# Nanobody substitutions against a THUMP-like domain-containing protein

The target is a THUMP-like domain-containing protein from Actinomycetes.

Target sequence: MAQREARLPWARRFVVTEAMPFNVKRLRAALRDRGVGRLTVKKRGVSIEPDQLRRQLRLKGDASATCVLTRAGSTQVALLVSGP

Starting nanobody, numbered sequentially along the chain: EVQLLESGGGLVQPGGSLRLSCAASGRTSFILALGWFRQAPGKGREFVATIGLSSGNKYYGDSVKGRFTISRDNSKNTAYLQMNSLRAEDTAVYYCAAVVLRESYELDFGVTYYWGQGTQVTVSS

Co-folded model of the target and the binder:
């Protein structure tokens, strides 16, 4: 996997750790396998509502994660991201 | 700027096996995942499998789970799809797909799919 760095003076480093076609069941399984109970949802070019998605995921656990929902052509993609 | 070279398709009897390969070239350092989609005549494109190139985590479509296995060789930027217990319903053109990062400014990640030209898999008695 390639790591990406922001070029701004105050930029935070974020690493994309997973990429999958978006599917609620698939995303739930991936997050539960990591023990994630708190999910920050960011979106880019999709109409998915973050609060509704979090309710559908019904996550339990002590870990936190960030998910970016994005679009590549007609395919919606979920990215899991780690960083400071 | 990413090119995908697919191989391994063909004609096989029901219950048989095939192994597909997908080798990526070009700006491969931005590839997040490799995988396959398939398209049967008159049907839409169906997700088959994907593997993260950093994590190694694997994800499958419901119709192939338990029968297909995706794997990778990062030294060659190549993914493999082992297709076992093939059925007539698996007949399709299989397209390798690469998910490529285009933007990495804060959390505004843009991605693009690159596609292979497809390889025909035919399961017929």
């Amino acid at each position: 996997m390639a790591q990406r760095e922001a070029r701004l003076p105050w930029a935070r480093r974020f690493v994309v750790t997973e990429a999958m076609p978006f599917n609620v069941k698939r995303l739930r399984a991936a997050l539960r396998d990591r023990g994630v109970g708190r999910l920050t949802v960011k979106k880019r070019g999709v109409s998915i509502e973050p609060d509704q998605l979090r309710r559908q995921l019904r996550l339990k656990g002590d870990a936190s994660a960030t998910c970016v929902l994005t679009r590549a052509g007609s395919t919606q993609v979920a990215l899991l991201v780690s960083g400071p | 700027e990413v090119q995908l070279l697919e191989s391994g398709g063909g004609l096989v009897q029901p219950g048989g096996s095939l192994r597909l390969s997908c080798a990526a070239s070009g700006r491969t350092s931005f590839i997040l995942a490799l995988g396959w989609f398939r398209q049967a005549p008159g049907k839409g494109r169906e997700f088959v499998a994907t593997i993260g190139l950093s994590s190694g985590n694997k994800y499958y479509g419901d119709s192939v789970k338990g029968r297909f296995t995706i794997s990778r060789d990062n030294s060659k930027n190549t993914a493999y799809l082992q297709m076992n217990s093939l059925r007539a319903e698996d007949t399709a053109v299989y397209y390798c797909a690469a998910v490529v990062l285009r933007e990495s400014y804060e959390l505004d990640f843009g991605v693009t799919y690159y596609w292979g030209q497809g390889t025909q898999v035919t399961v017929s008695s």

All structures and binding effects described here are predicted by computation, and none has been measured.

## CDR3 and its neighboring loops

The first variant changes the nanobody's leucine 101 to glutamate, in CDR3, and predicted binding is weaker. Neither it nor the starting design docks convincingly, so no contact explains the cost of replacing a hydrophobic side chain with an acidic one.

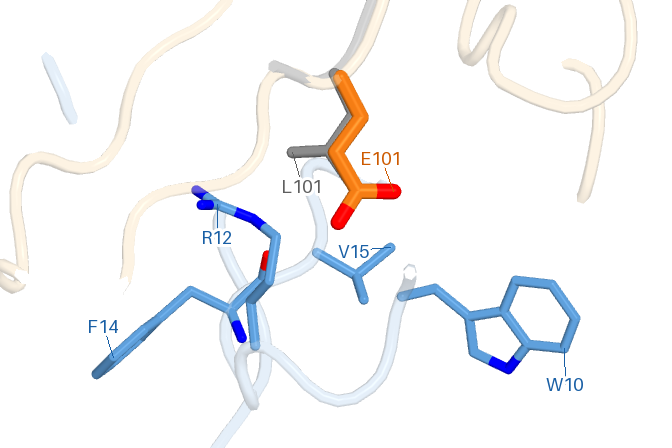
Leucine 101 to glutamate near target Trp10, Arg12 and Phe14 in superposed models, with the old side chain gray, the new one orange and target residues blue. Each close-up shows one of several predicted models, with close polar atoms joined by dashes; only those that persist from model to model count as bonds in the text.

Combining serine 29 to valine and leucine 32 to methionine in CDR1 with glutamate 103 to tryptophan in CDR3 is disfavored by the calculation. The surface becomes more hydrophobic, but the binding mode stays uncertain and the effects cannot be separated.

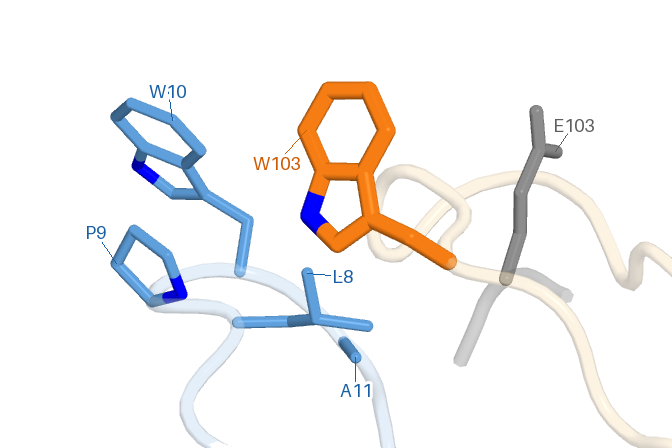
Glutamate 103 to tryptophan near target Leu8, Pro9 and Trp10, in superposed models.

Changing CDR3 phenylalanine 109 to glutamate is expected to hurt. There is no reliable complex to inspect, although a carboxylate would be a poor replacement if this position needs to bury nonpolar surface.

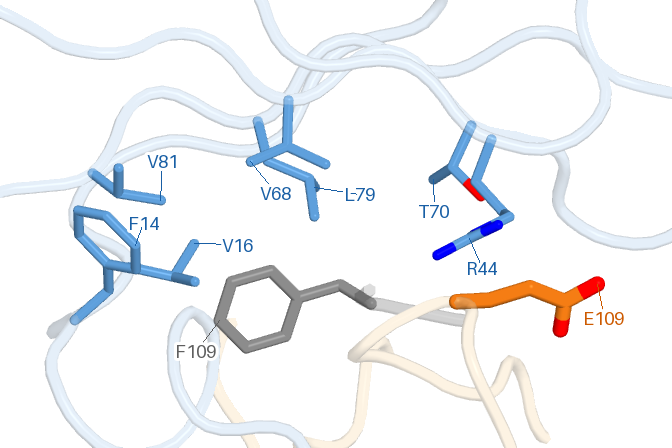
Phenylalanine 109 to glutamate, with target Phe14, Val16, Val68 and Leu79.

With leucine 107 to phenylalanine, also in CDR3, predicted binding is about the same. The larger aromatic side chain does not settle the docking, and the starting design remains the current lead.

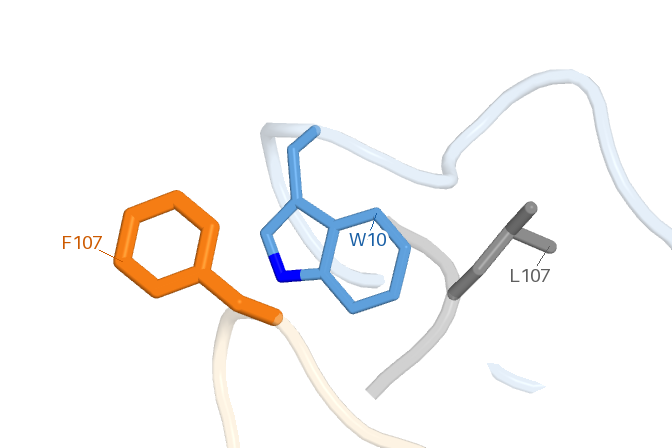
Leucine 107 to phenylalanine beside target Trp10, in superposed models.

The CDR3 substitution aspartate 108 to glutamate comes out behind in the prediction. It keeps the charge and adds one methylene, but the uncertain structures cannot show why that matters.

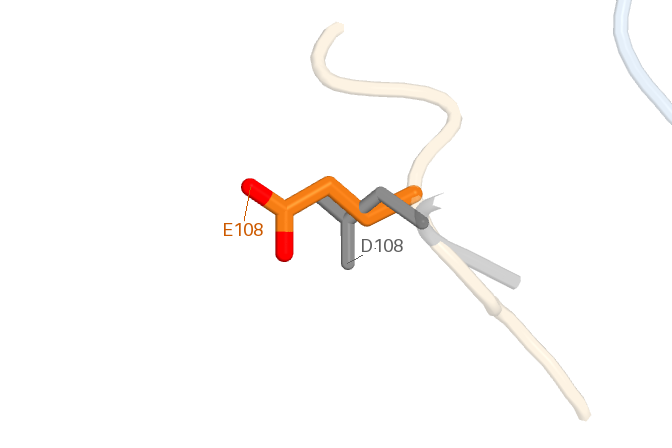
Aspartate 108 to glutamate in superposed models, with no target residue close enough to draw.

A variant carrying asparagine 57 to arginine in CDR2, plus tyrosine 105 to isoleucine and phenylalanine 109 to tyrosine in CDR3, is predicted to bind worse. It too lacks a dependable placement, leaving the cause unknown.

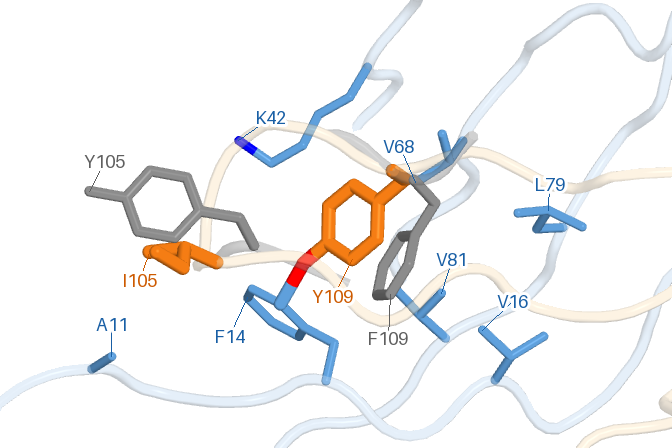
Phenylalanine 109 to tyrosine and tyrosine 105 to isoleucine, with target Ala11, Phe14, Val68 and Leu79.

Phenylalanine 30 to glutamine in CDR1, together with serine 104 to tyrosine and tyrosine 105 to isoleucine in CDR3, makes predicted binding stronger. A credible complex now appears. The binder's Tyr104 rests against target Ala6, while its Gln30 and Ile105 graze target Glu5 and Leu8, respectively. These light contacts do not reveal which change matters most, and all three carry forward in the current lead.

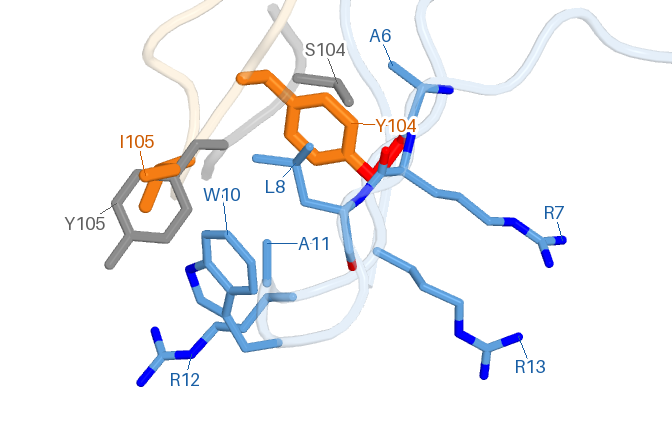
Serine 104 to tyrosine and tyrosine 105 to isoleucine, with target Ala6, Arg7, Leu8 and Trp10.

## CDR3 along the target's N-terminal segment and strands

When leucine 101 is changed to phenylalanine, predicted binding is much weaker. The leucine only brushes target Glu5, yet the variant loses its defined placement. That contact explains little, and the ring may instead disturb the shape of CDR3.

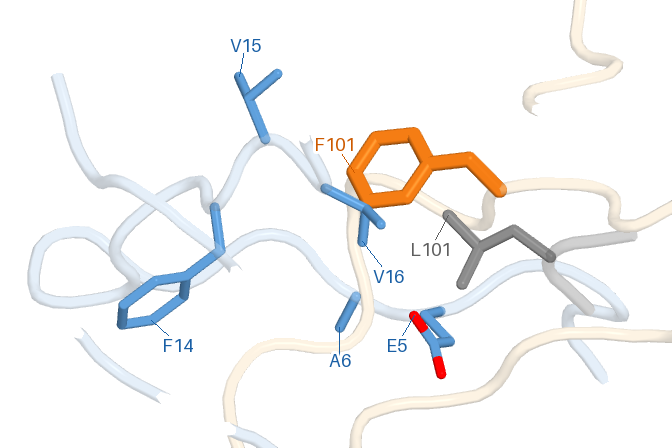
Leucine 101 to phenylalanine, with target Glu5, Ala6, Phe14 and Val16.

Pairing isoleucine 105 to tyrosine, which restores the starting residue, with phenylalanine 109 to isoleucine is strongly favored by the calculation. Position 105 stays peripheral, trading a slight contact with target Leu8 for one with Glu5. The old Phe109 lies against target Phe14, Val16, Val68, Leu79 and Val81. Ile109 keeps Val16, Val68 and Leu79, along with the backbone hydrogen bond to target Thr70.

Elsewhere, salt bridges form from binder Asp62 to target Lys25 and from binder Glu103 to target Arg44, and binder Leu107 meets target Thr66. The smaller branched side chain may let the nanobody seat better on this hydrophobic patch, though neither substitution is tested alone. Both enter the current lead.

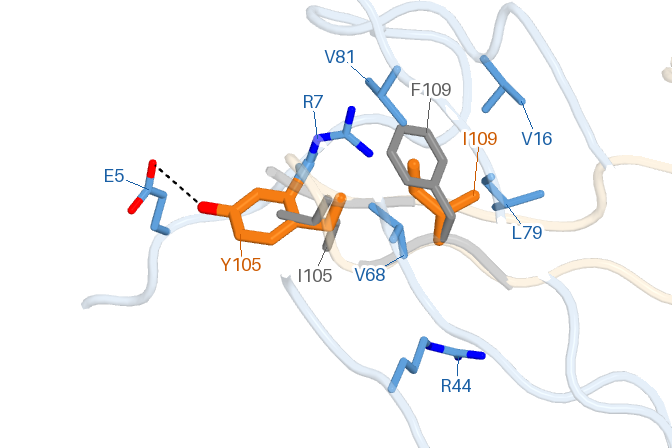
Phenylalanine 109 to isoleucine and isoleucine 105 to tyrosine, with target Glu5, Val16, Val68 and Leu79.

The combination of leucine 101 to phenylalanine, tyrosine 104 to tryptophan and glutamate 106 to histidine is predicted to bind far worse. In the current lead, Leu101 has no persistent partner, and Tyr104 and Glu106 merely skim target Arg13 and Phe14, respectively. The variant no longer docks reliably. Phe101 was already disfavored alone, so the other two changes cannot be judged.

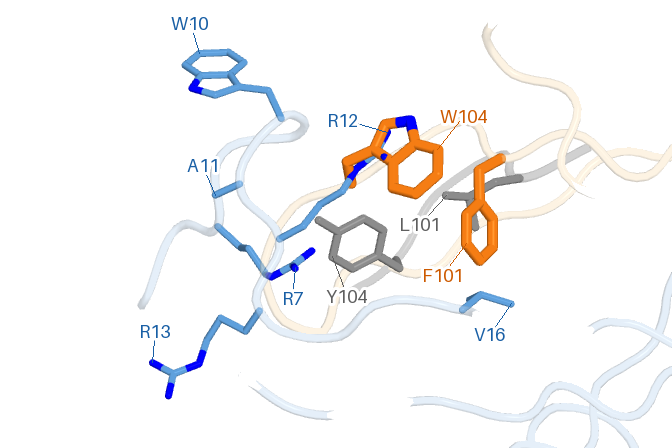
Tyrosine 104 to tryptophan and leucine 101 to phenylalanine, overlaid on the earlier complex near target Trp10, Arg12 and Arg13.

Valine 99 to aspartate with tyrosine 105 to arginine, both in CDR3, comes out far behind in the prediction. The original residues lightly touch target Ala19 and Glu5, respectively, and no clear binding mode survives. Placing a charge beside nonpolar Ala19 may be costly, but the arginine could also contribute.

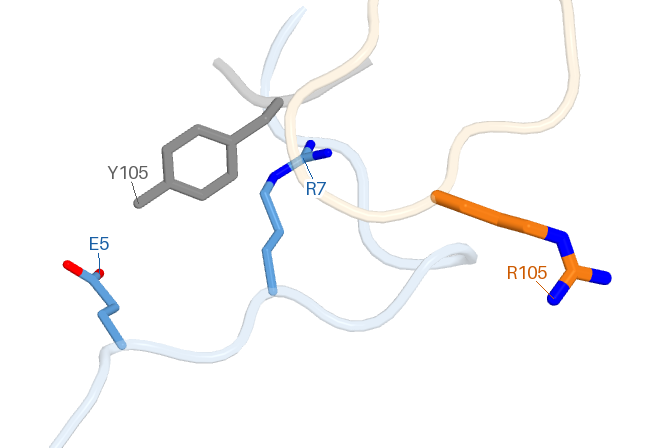
Tyrosine 105 to arginine, overlaid on the earlier complex near target Glu5 and Arg7.

Changing leucine 101 to threonine and valine 111 to isoleucine is expected to hurt greatly. The binder's Val111 sits against target Val77 and Leu79, whereas the variant has no trustworthy placement. An extra methyl group might crowd that site. Alternatively, Leu101 may support the loop, since every variant replacing it has been disfavored.

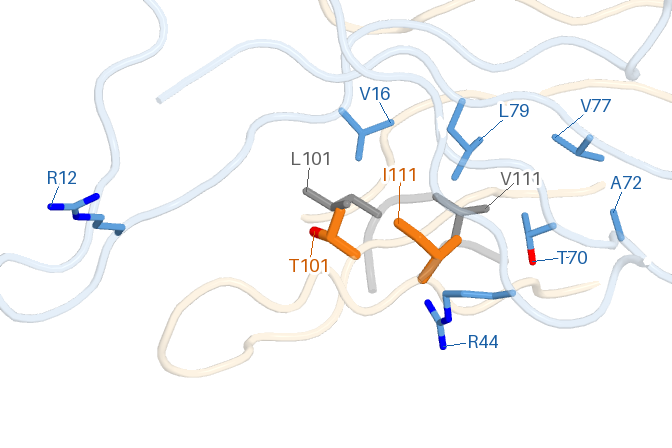
Valine 111 to isoleucine and leucine 101 to threonine, with target Val16, Ala72, Val77 and Leu79.

Predicted binding is also much weaker with tyrosine 104 to leucine, glutamate 106 to aspartate and threonine 112 to lysine. Here a complex persists. Position 104 moves from the fringe of target Arg13 to that of Phe14 and Val16, while positions 106 and 112 keep their faint contacts with target Phe14 and Ala72. Such small differences do not account for the loss.

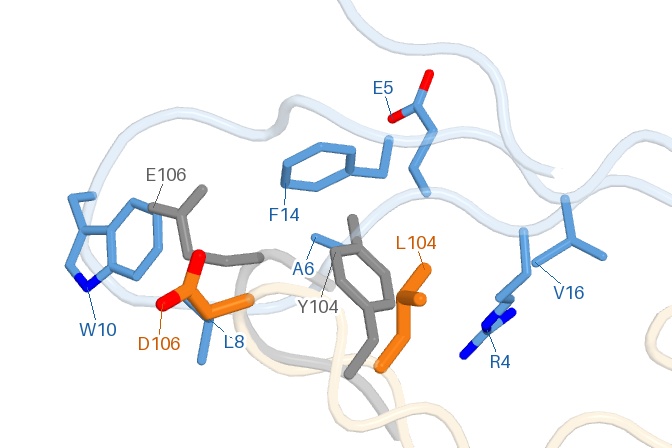
Tyrosine 104 to leucine and glutamate 106 to aspartate, with target Leu8, Trp10, Phe14 and Val16.

On its own, tyrosine 104 to glycine is strongly disfavored by the calculation. The docking becomes uncertain, although the tyrosine has only a marginal contact with target Arg13. Glycine removes the side chain and frees the backbone, so Tyr104 may help hold CDR3 in shape.

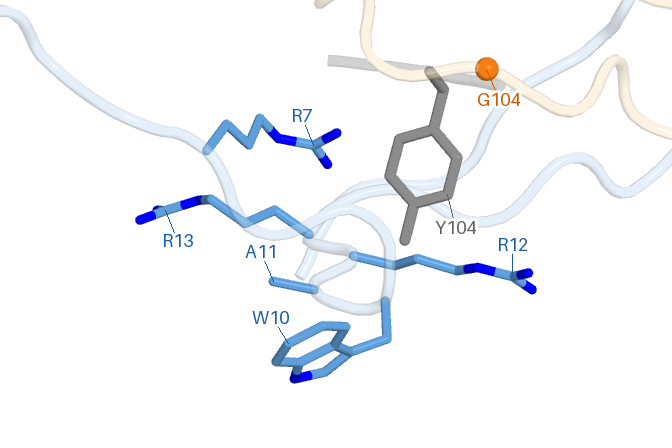
Tyrosine 104 to glycine, overlaid on the earlier complex near target Trp10, Arg12 and Arg13.

## CDR2 and the flanks of CDR3

A variant with asparagine 57 to histidine, valine 99 to serine and tyrosine 113 to histidine is predicted to bind much worse. In the current lead, Asn57 of CDR2 lies against target Glu18 and hydrogen bonds to it. In CDR3, Val99 grazes target Ala19, and Tyr113 covers target Ala72, Thr75 and Val77. The variant has no settled position, which could reflect a disrupted hydrogen bond, reduced hydrophobic contact or both.

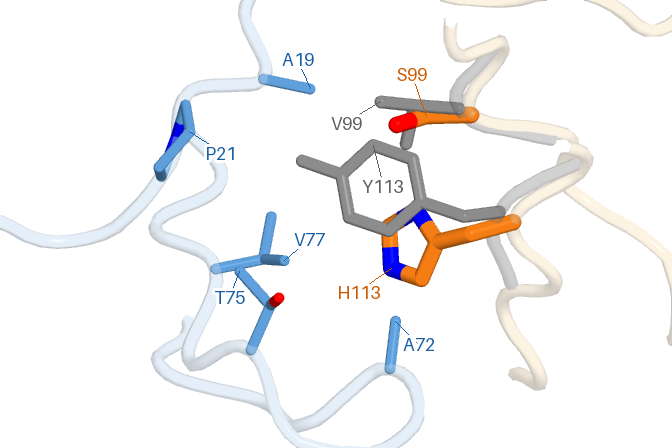
Tyrosine 113 to histidine and valine 99 to serine, overlaid on the earlier complex near target Ala19, Ala72, Thr75 and Val77.

Serine 55 to glutamine and tyrosine 59 to leucine in CDR2, joined by glycine 110 to proline in CDR3, leave predicted binding far weaker. The binder's Ser55 hydrogen bonds to target Glu18. Its Tyr59 hydrogen bonds to target Glu18 and Arg34 while nestling against Glu18, Met20, Arg26 and Ala30, and its Gly110 skirts target Arg44 and Thr70. Leucine lacks the hydroxyl, glutamine is longer than serine and proline restricts the backbone, so any of them might explain why the variant fails to dock convincingly.

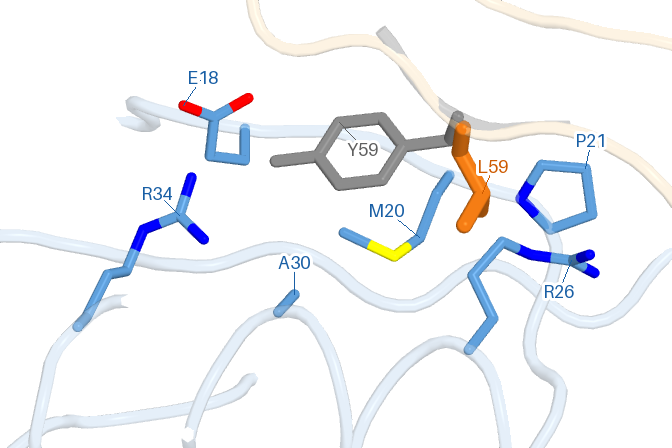
Tyrosine 59 to leucine, overlaid on the earlier complex near target Glu18, Met20, Arg26 and Arg34.

The single substitution aspartate 108 to glycine falls far behind in the prediction. It removes a salt bridge to target Arg44, and the placement becomes unreliable. Glutamate was also disfavored here in the starting design, suggesting that side-chain length matters as well as charge.

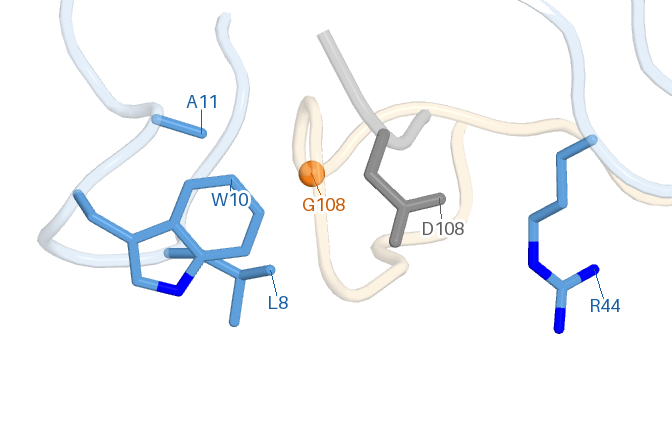
Aspartate 108 to glycine, with target Leu8, Trp10, Ala11 and Arg44.

Tyrosine 59 to glutamine alone is expected to hurt severely. Glutamine can form hydrogen bonds, but it lacks the flat ring that lies against target Met20 and Arg26, and no dependable complex remains. The site appears to need both the ring's bulk and a polar tip that reaches target Glu18.

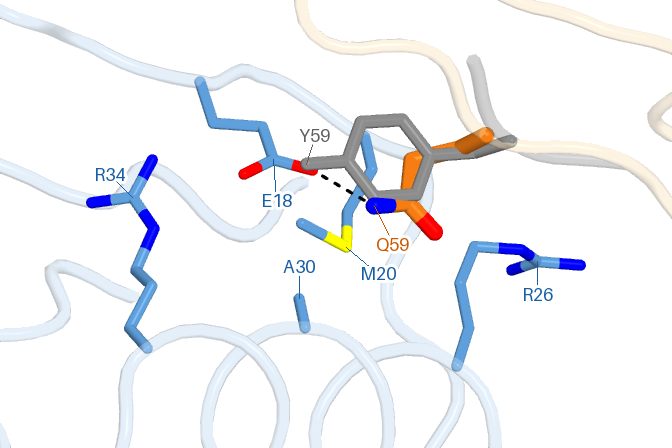
Tyrosine 59 to glutamine, with target Glu18, Met20, Arg26, Ala30 and Arg34.

With valine 99 to leucine, the nanobody is predicted to bind better. Valine only brushes target Ala19, whereas the longer leucine packs against target Val77, plausibly extending the hydrophobic interface. The binder's Glu103, Ile109 and Val111 gain packing with target Arg44, Phe14 and Ala72, respectively. Its Leu32, Leu107 and Ile109 give up packing with target Ala19, Thr66 and Val16. Leu99 is carried forward.

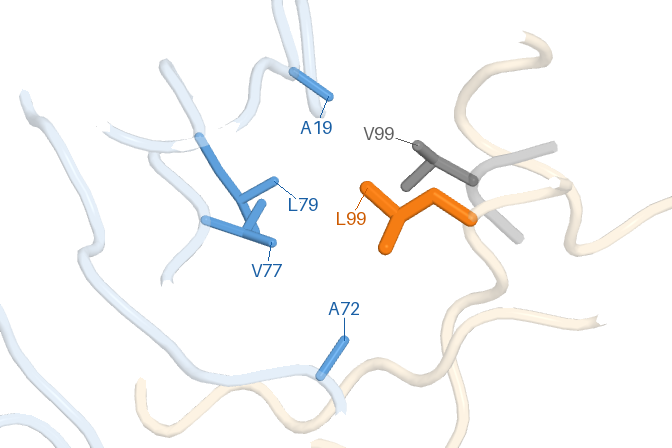
Valine 99 to leucine, with target Ala19, Ala72, Val77 and Leu79.

## The assembled interface

This variant is the best overall, with a confidently modeled interface and much stronger predicted binding than the start. It retains phenylalanine 30 to glutamine, valine 99 to leucine, serine 104 to tyrosine and phenylalanine 109 to isoleucine.

Final nanobody: EVQLLESGGGLVQPGGSLRLSCAASGRTSQILALGWFRQAPGKGREFVATIGLSSGNKYYGDSVKGRFTISRDNSKNTAYLQMNSLRAEDTAVYYCAALVLREYYELDIGVTYYWGQGTQVTVSS

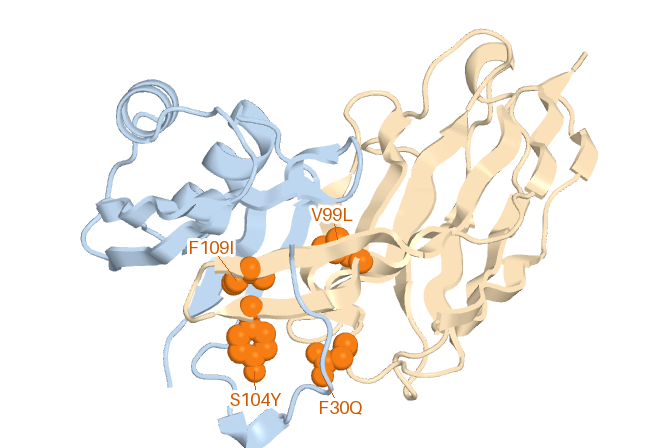
The whole final complex, with the target pale blue, the binder pale orange and side chains that differ from the start as orange spheres.

The predictions favor a largely hydrophobic CDR3 laid across the target's strands. Binder Ile109 sits on target Phe14, Val68 and Leu79, with its backbone hydrogen bonded to Thr70. Binder Tyr104 and Leu107 also meet Phe14, while Leu99, Val111 and Tyr113 together cover target Thr70, Ala72, Thr75 and Val77. From CDR1, Leu32 contacts target Val16.

Around this patch, the models favor matched polar groups. Target Glu18 takes hydrogen bonds from binder Ser55, Asn57 and Tyr59, whose ring also lies on target Met20 and Arg26. Target Arg44 pairs with the acidic Glu103 and Asp108. In the framework, Asp62 pairs with target Lys25, and Phe47 rests on target Pro21 and Arg26.

The calculations argue against replacing binder Tyr59 with glutamine, reducing Tyr104 or Asp108 to glycine, lengthening Asp108 or placing an acid at position 109. Polar residues at position 99 also look unfavorable, though they are tested only in combinations. The predictions likewise favor keeping Leu101, even though it makes no steady contact with the target.